Variants of a minibinder against lymphotoxin-beta

The target is the THD domain of chimpanzee (Pan troglodytes) lymphotoxin-beta.

Target sequence: PAAHLIGAPLKGQGLGWETTKEQAFLTSGTQFSDAEGLALPQDGLYYLYCLVGYRGRTPPGGGDPQGRSVTLRSSLYRAGGAYGPGTPELLLEGAETVTPVLDPARRQGYGPLWYTSVGFGGLVQLRRGERVYVNISHPDMVDFARGKTFFGAVMV

Starting binder sequence: SNFPRHIVRIAEIMLRSADVETARRIFQFFERLLRQLIAYESDPDIQRELRNAIEYLRRVFEEKRHQ

The two are predicted to dock like this:
């Protein structure tokens, strides 16, 4: 069982996931929806992985040096376990703080556009019926260009 | 059993379809992922397979960088 999902804009919510376009796929029995997350068809040990590309302009709300740092957090949660659907468990998390440079002295190109990515992976035991989903702190900053944002699982 | 081959296939397809700067980030991400697996793996044959996967993906990225 395996899944590889490609980030796509979700109207009004920011980050969603494509299951069939570009490099995305789901194997037989694997299910995904933006509302319920990813479910695998068998109990097992899975390698879960996620990379989220982020972009932004400095400063989006002003030129204040203290106000221009952004902490980008991406998390993977499990739900539907022994504690019921309302008790999600954090499985994996990544974070990065970006402090964009305002001085363009080294080039005449674009202004203070920045790009970075936050990624993580790990081995997680999953049971049939459990759902895994991604949560992020800044959905408005996600870069959906080809290859920059993806989320997947592969049974070991 | 097919886990390393599956991951390598996914990574290769993504590397070949992306621009060079995005491909660099993809390679770096999958290299970290594979090295994490090597650190937890105790079977030396599987460790070697994972190291070979990293070297293969590096060649795919370097071919792209030099086009």
């Amino acid at each position: 069982p395996a899944a590889h999902l490609i980030g796509a804009p979700l109207k009004g919510q920011g980050l969603g996931w494509e299951t069939t376009k570009e490099q995305a796929f789901l194997t037989s029995g694997t299910q995904f929806s933006d509302a319920e997350g990813l479910a695998l068809p068998q109990d097992g040990l899975y390698y879960l992985y996620c990379l989220v590309g982020y972009r932004g302009r400095t400063p989006p709300g002003g030129g204040d040096p203290q106000g221009r740092s952004v902490t980008l957090r991406s998390s993977l949660y499990r739900a539907g376990g022994a504690y019921g659907p309302g008790t999600p468990e954090l499985l994996l998390e990544g974070a990065e703080t970006v402090t964009p440079v305002l001085d363009p002295a080294r080039r005449q190109g674009y202004g203070p556009l920045w790009y970075t990515s936050v990624g993580f992976g790990g081995l997680v035991q999953l049971r049939r019926g459990e759902r895994v989903y991604v949560n992020i702190s800044h959905p408005d900053m996600v870069d959906f260009a080809r290859g920059k944002t993806f989320f997947g699982a592969v049974m070991v | 059993s097919n886990f390393p081959r599956h991951i390598v296939r996914i990574a290769e397809i993504m590397l070949r379809s992306a621009d060079v700067e995005t491909a660099r980030r993809i390679f770096q991400f999958f290299e970290r992922l594979l090295r994490q697996l090597i650190a937890y793996e105790s079977d030396p044959d599987i460790q070697r397979e994972l190291r070979n996967a990293i070297e293969y993906l590096r060649r795919v990225f370097e071919e792209k960088r030099h086009q």

All structures and binding effects described here are computed predictions, not experimental measurements.

Mutant 1. What happens to predicted affinity when the starting binder receives I to K at position 13, T to Q at position 22 and Q to S at position 36?

Result: Predicted affinity falls, so the starting binder remains the template, meaning the best design so far. In it, I13 on helix 1 touches target Q23, while on helix 2, T22 rests against target G147 and K148 and Q36 hydrogen bonds to target Y47. Serine may be too short to keep that bond, but the mutant has no reliable modelled pose, and the three effects cannot be separated.

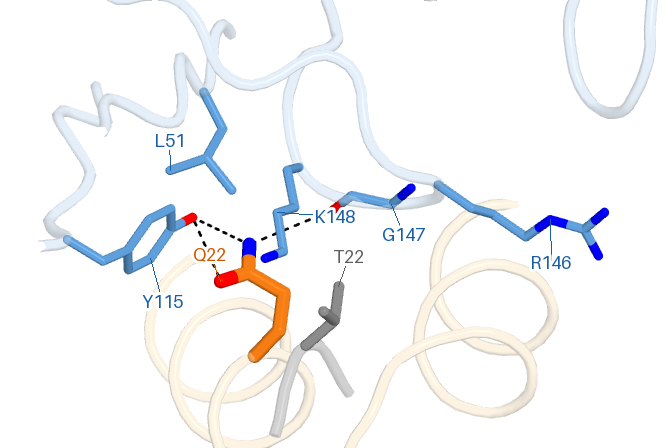
T to Q at position 22 near target G147 and K148, with the old side chain gray, the new one orange and target residues blue. Here and below, any dashes link polar atoms that lie close in one sampled model; some don't hold up in repeat predictions, and the text doesn't count them.

Mutant 2. Is it neutral for binding to combine F to N at position 3, I to H at position 10 and R to N at position 25?

Result: No, it is predicted to be detrimental. Template F3 contacts target Y47, V154 and V156, I10 contacts target H4 and F25, and R25 lies against target Y115 and hydrogen bonds to S117. The new contacts are uncertain, though making two hydrophobic side chains polar plausibly costs packing.

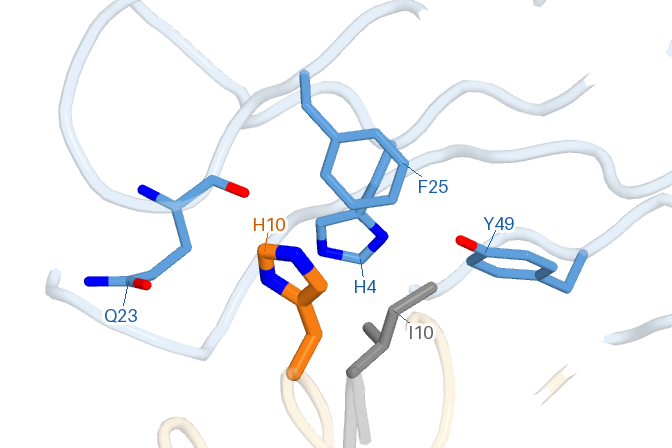
I to H at position 10, with target H4, Q23, F25 and Y49.

Mutant 3. Are I to T at position 26, F to I at position 30 and L to F at position 37 likely to harm binding?

Result: Yes, they are predicted to be harmful. Along helix 2, template I26, F30 and L37 meet target G147, F150 and Y47, respectively. Reshaping so much of one hydrophobic face may spoil its fit, and the mutant cannot be placed with confidence.

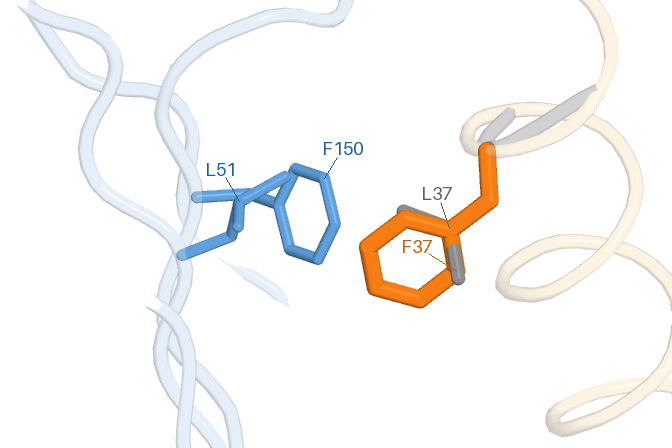
L to F at position 37, with target L51 and F150 and the old binder overlaid on the new pose.

Mutant 4. What happens to affinity when M to F at position 14 is introduced?

Result: Modelled affinity falls. The binder's flexible M14 fits against target H4, G147 and F150. A rigid ring may be too bulky for that space, although there is no dependable pose to confirm it.

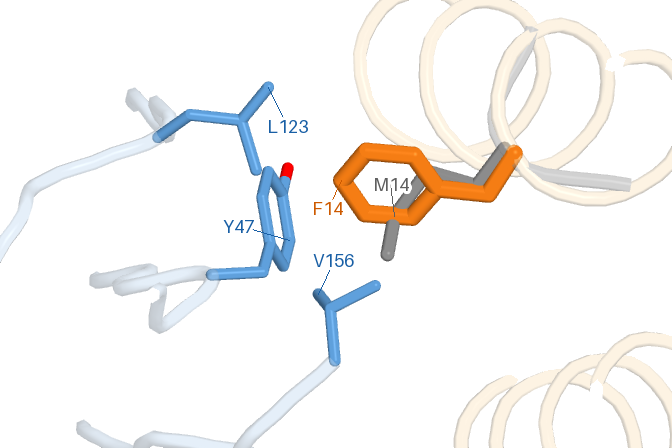
M to F at position 14, with target Y47, L123 and V156 and the old binder overlaid on the new pose.

Mutant 5. Are I to Y at position 13, T to Y at position 22 and R to M at position 25 neutral as far as binding goes?

Result: Yes, they are predicted to be about neutral, and the template is kept. Binder I13 and T22 originally touch target loops, and methionine cannot reproduce the hydrogen bond from R25 to target S117. These positions may be tolerant, or the effects may cancel; the mutant's placement is too uncertain to tell.

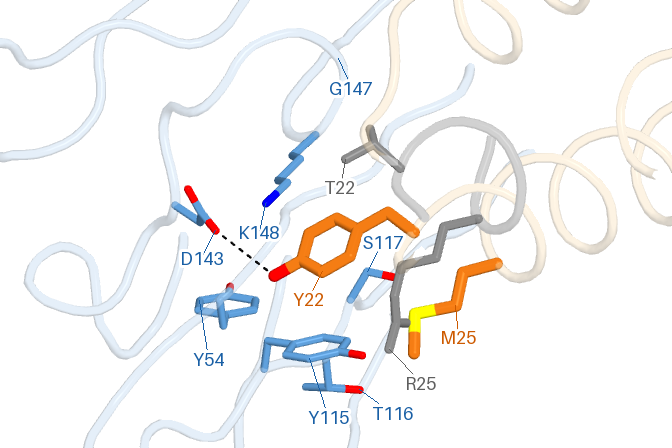
T to Y at position 22 and R to M at position 25, with target Y115, S117, G147 and K148.

Mutant 6. Is binding likely to suffer from I to N at position 13, F to M at position 29 and L to T at position 33?

Result: No, the computed effect is roughly neutral, and the template stays. Binder F29 covers target Y49, C50, L51, G119, F120 and F150, while L33 meets target Y47 and Y49. The old contacts do not explain why this set is tolerated, and the new ones are unresolved.

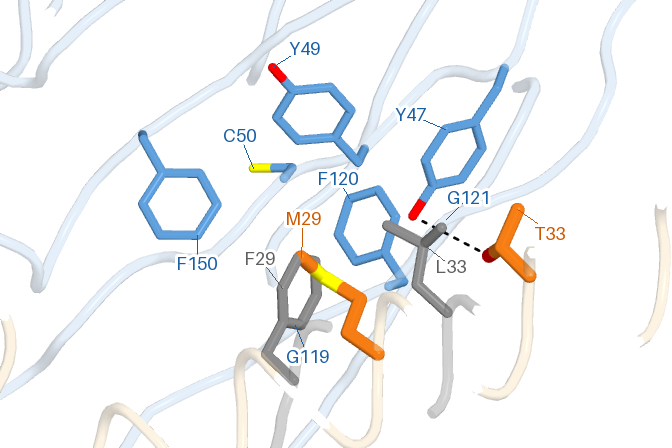
F to M at position 29 and L to T at position 33, with target Y47, Y49, F120 and F150.

Mutant 7. How does affinity respond to F to L at position 3, L to V at position 33 and L to K at position 37?

Result: Affinity is predicted to fall. All three original side chains touch target Y47. Shrinking two and giving the third a charge could leave that ring poorly covered, but no trustworthy pose emerges and no single mutation can be blamed.

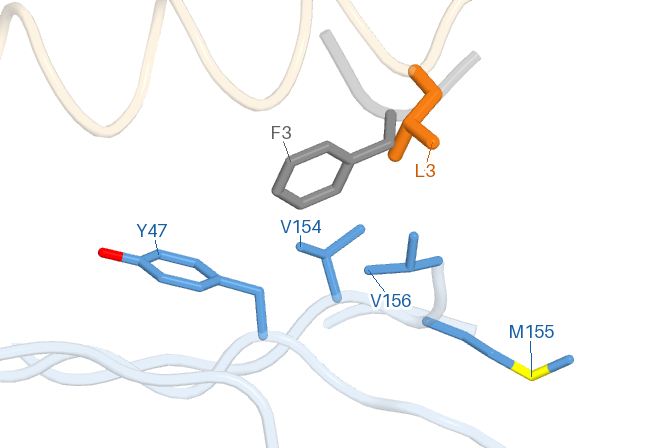
F to L at position 3, with target Y47, V154, M155 and V156.

Mutant 8. Is Q to F at position 36 a neutral change for binding?

Result: No, it is modelled as detrimental. Phenylalanine cannot make the hydrogen bond that binder Q36 forms with target Y47. Losing it is a reasonable explanation, although where the new ring settles is unclear.

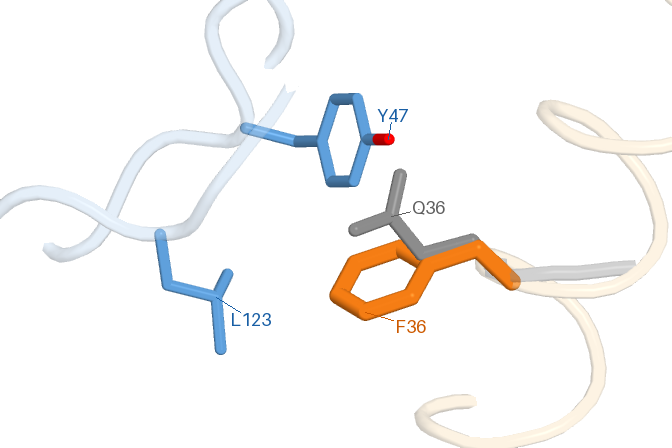
Q to F at position 36, with target Y47 and L123 and the old binder overlaid on the new pose.

Mutant 9. Is F to M at position 29, on its own, likely to harm binding?

Result: Yes, it is expected to be harmful. The pose is uncertain, but methionine probably covers the patch around target Y49, F120 and F150 less well than a flat ring does. The other mutations in mutant 6 may therefore have offset a loss here.

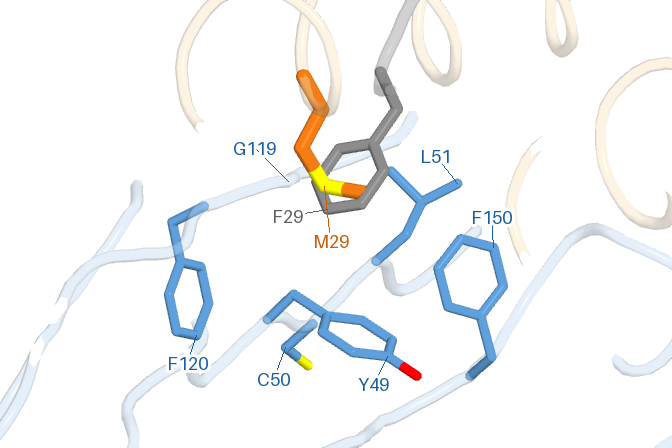
F to M at position 29, with target Y49, L51, F120 and F150.

Mutant 10. What happens to affinity when L to I at position 33 is introduced?

Result: Predicted affinity rises sharply, and this mutant becomes the template. Binder I33 touches target Y47 and Y49, just as leucine did, and binder Q36 now packs against Y47 as well as hydrogen bonding to it. Isoleucine is the same size as leucine but branches closer to the backbone, which may seat the helix better against the tyrosines. The small change in contacts does not fully explain so large a gain.

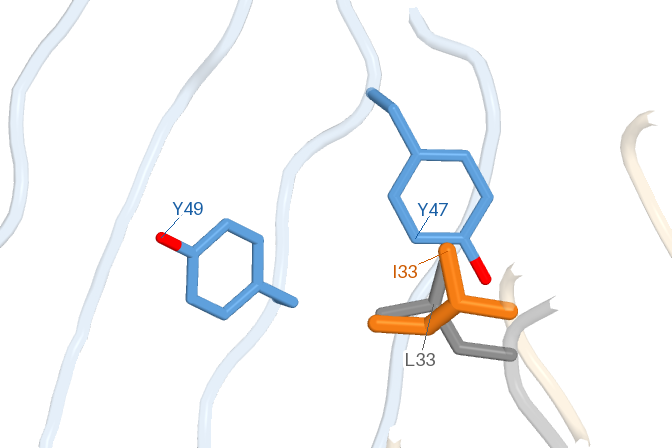
L to I at position 33, with target Y47 and Y49.

Mutant 11. Is F to I at position 29 neutral as far as binding goes?

Result: No, it is predicted to be strongly detrimental. Template F29 spreads across the target strands around Y49, G119 and F150, whereas the mutant finds no convincing pose. Since methionine and isoleucine are both hydrophobic, the breadth and shape of the aromatic ring seem to matter.

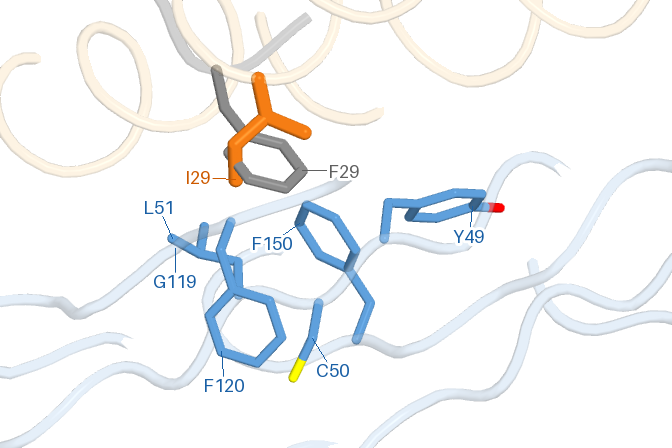
F to I at position 29, with target Y49, L51, G119, F120 and F150.

Mutant 12. Are M to L at position 14, S to E at position 17 and R to L at position 25 likely to harm binding?

Result: Yes, the predicted harm is large. Template S17 only grazes target Q23 and R146, M14 sits against target H4, G147 and F150, and R25 hydrogen bonds to target S117. A new charge, a branched side chain at 14 or the loss of that bond could each contribute, but the new contacts cannot be assigned.

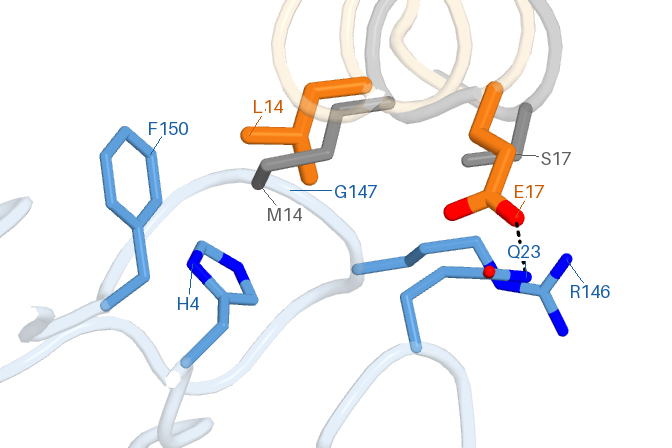
M to L at position 14 and S to E at position 17, with target H4, Q23, R146 and F150.

Mutant 13. What does F to V at position 30 do to affinity?

Result: Computed affinity falls steeply. In the current template, F30 contacts target Y49 and F150. Valine is probably too short to reach both rings and is also less favorable in a helix, though no reliable pose is available to check.

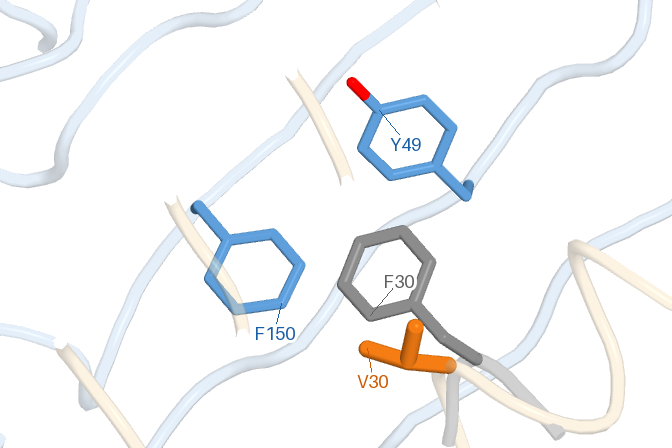
F to V at position 30, with target Y49 and F150.

Mutant 14. Is R to H at position 25 a neutral change for binding?

Result: Probably not; the prediction leans toward detrimental. Like arginine, binder H25 touches target Y115 and hydrogen bonds to S117. Elsewhere, binder H6 and M14 gain contacts, but I33 loses target Y49, and Q36 loses both its packing and its hydrogen bond with target Y47. The losses along helix 2 may outweigh the gains along helix 1.

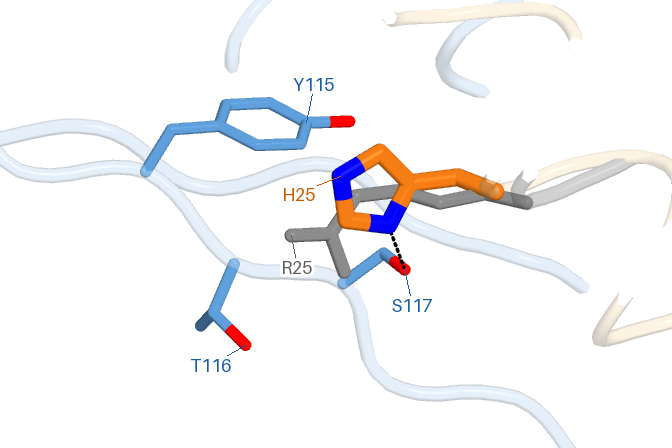
R to H at position 25, with target Y115, T116 and S117.

Mutant 15. Is T to D at position 22 likely to be harmful to binding?

Result: No, it is predicted to be about neutral, and it is not carried forward. Template T22 touches target G147, whereas D22 lies against target K148 and forms a salt bridge with it. Binder H6 and M14 gain contacts, while Q36 stops packing against target Y47. Salt bridges often yield little, because both charges must give up favorable contact with water, and that may apply here.

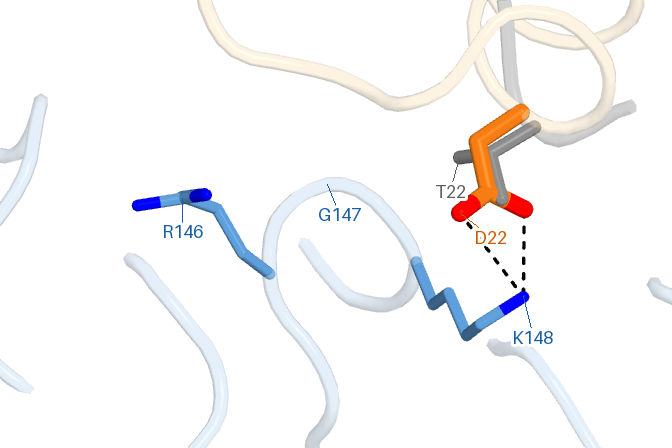
T to D at position 22, with target R146, G147 and K148.

Mutant 16. What happens to affinity when I to Y at position 13 is introduced alone?

Result: Modelled affinity falls. Template I13 only brushes target Q23, while Y13 packs against it and binder S17 gains contact with target R146. However, binder F3, Q36 and Y40 lose their packing with target V156, Y47 and L45, respectively. The large ring may improve its local contact at the cost of shifting the rest of the binder.

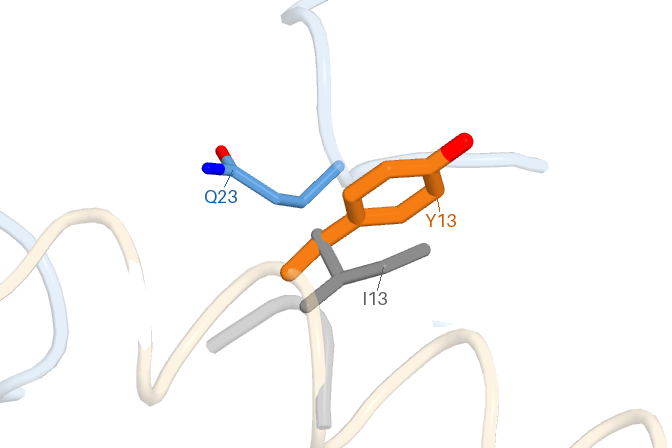
I to Y at position 13, with target Q23.

Mutant 17. Is I to G at position 13 neutral as far as binding goes?

Result: No, it is predicted to be highly beneficial, and this mutant, which retains I33, becomes the template. Glycine, like isoleucine, makes little contact with target Q23. Nearby, binder H6 gains target V154 and M14 gains target I6 and Q23, although Y40 loses target L45. Removing the side chain may let helix 1 settle closer, despite glycine's usual cost to helix stability. The same new contacts appear in mutants 14 and 15 without benefit, so they cannot be the whole explanation.

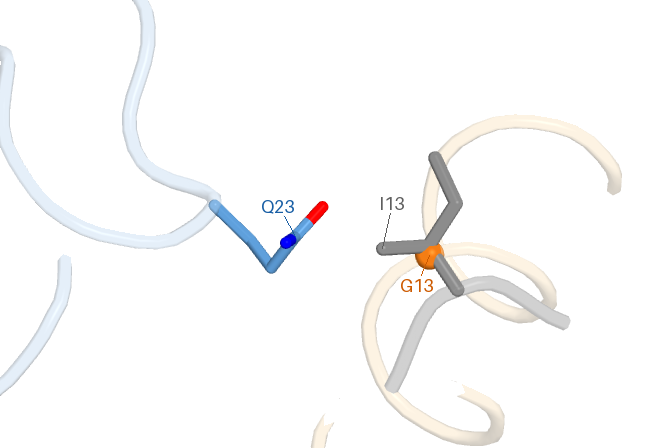
I to G at position 13, with target Q23.

Mutant 18. Are M to E at position 14, E to R at position 49 and H to N at position 66 likely to harm binding?

Result: No, they are predicted to be beneficial, and all three enter the template. Binder E14 keeps methionine's contacts with target H4, Q23 and F150, gives up I6 and G147, and adds a hydrogen bond to H4. Binder F3 loses target Y47 and V154, and H6 also loses V154. Positions 49 and 66, on helix 3, make no lasting target contact before or after. Pairing a carboxylate with histidine is a plausible source of the gain, but that mutation is not tested alone.

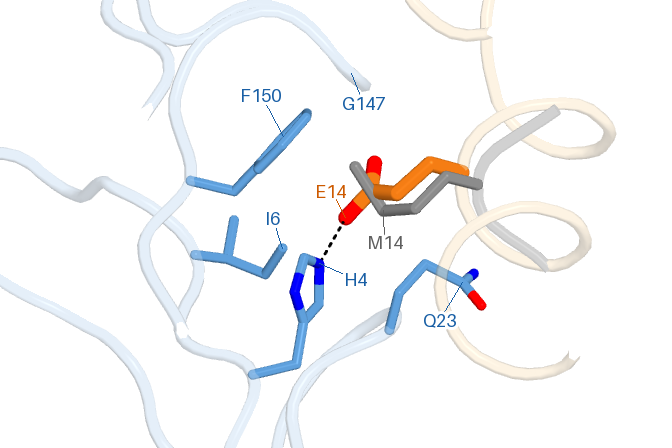
M to E at position 14, with target H4, I6, Q23, G147 and F150.

Mutant 19. What happens to affinity when R to Q at position 9 is introduced?

Result: Predicted affinity falls, and the template is kept. Neither side chain at this helix 1 position touches the target consistently. Binder N2 gains packing and a hydrogen bond to the backbone of target V156, and H6 gains target F25, while F3 loses V156 and S17 loses target Q23. The effect appears indirect, and these exchanges do not clearly explain it.

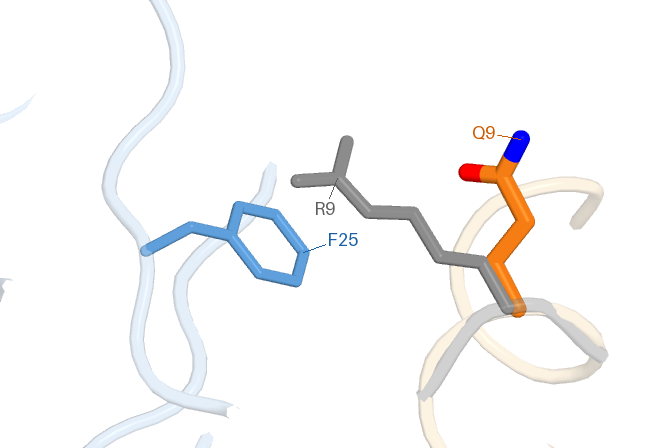
R to Q at position 9, with target F25.

The best design overall is mutant 18, which has a confidently modelled interface and is predicted to bind far better than the start. It carries I to G at position 13, M to E at position 14, L to I at position 33, E to R at position 49 and H to N at position 66.

Final binder sequence: SNFPRHIVRIAEGELRSADVETARRIFQFFERILRQLIAYESDPDIQRRLRNAIEYLRRVFEEKRNQ

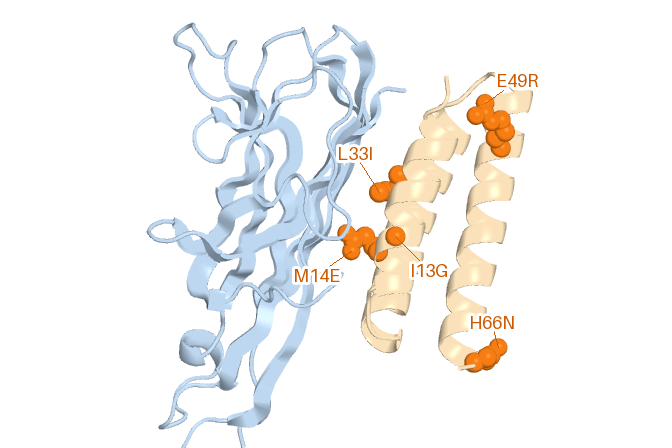
The final complex, with the target pale blue, the binder pale orange and side chains that differ from the start as orange spheres.

Against this target, the predictions favor a hydrophobic helix 2 face fitted to the strands bearing Y47, Y49 and F150. They prefer phenylalanine at binder positions 29 and 30, isoleucine over leucine at 33, and a hydrogen bonding glutamine at 36 facing target Y47. Binder I26, L37 and Y40 extend this face to target G147, Y47, L45 and L123, though none is tested alone.

On helix 1, hydrophobic F3, I7 and I10 cover target V156, V154 and the area around H4 and F25. The predictions favor glycine at position 13 and, with less certainty about its own contribution, glutamate at 14 to pair with target H4. They disfavor smaller nonaromatic side chains at 29 or 30, an aromatic ring introduced alone at 13, 14 or 36, glutamine in place of R9, and probably histidine in place of R25. A salt bridge from position 22 to target K148 brings no clear predicted gain, so a new contact is best judged together with its effects on the rest of the interface.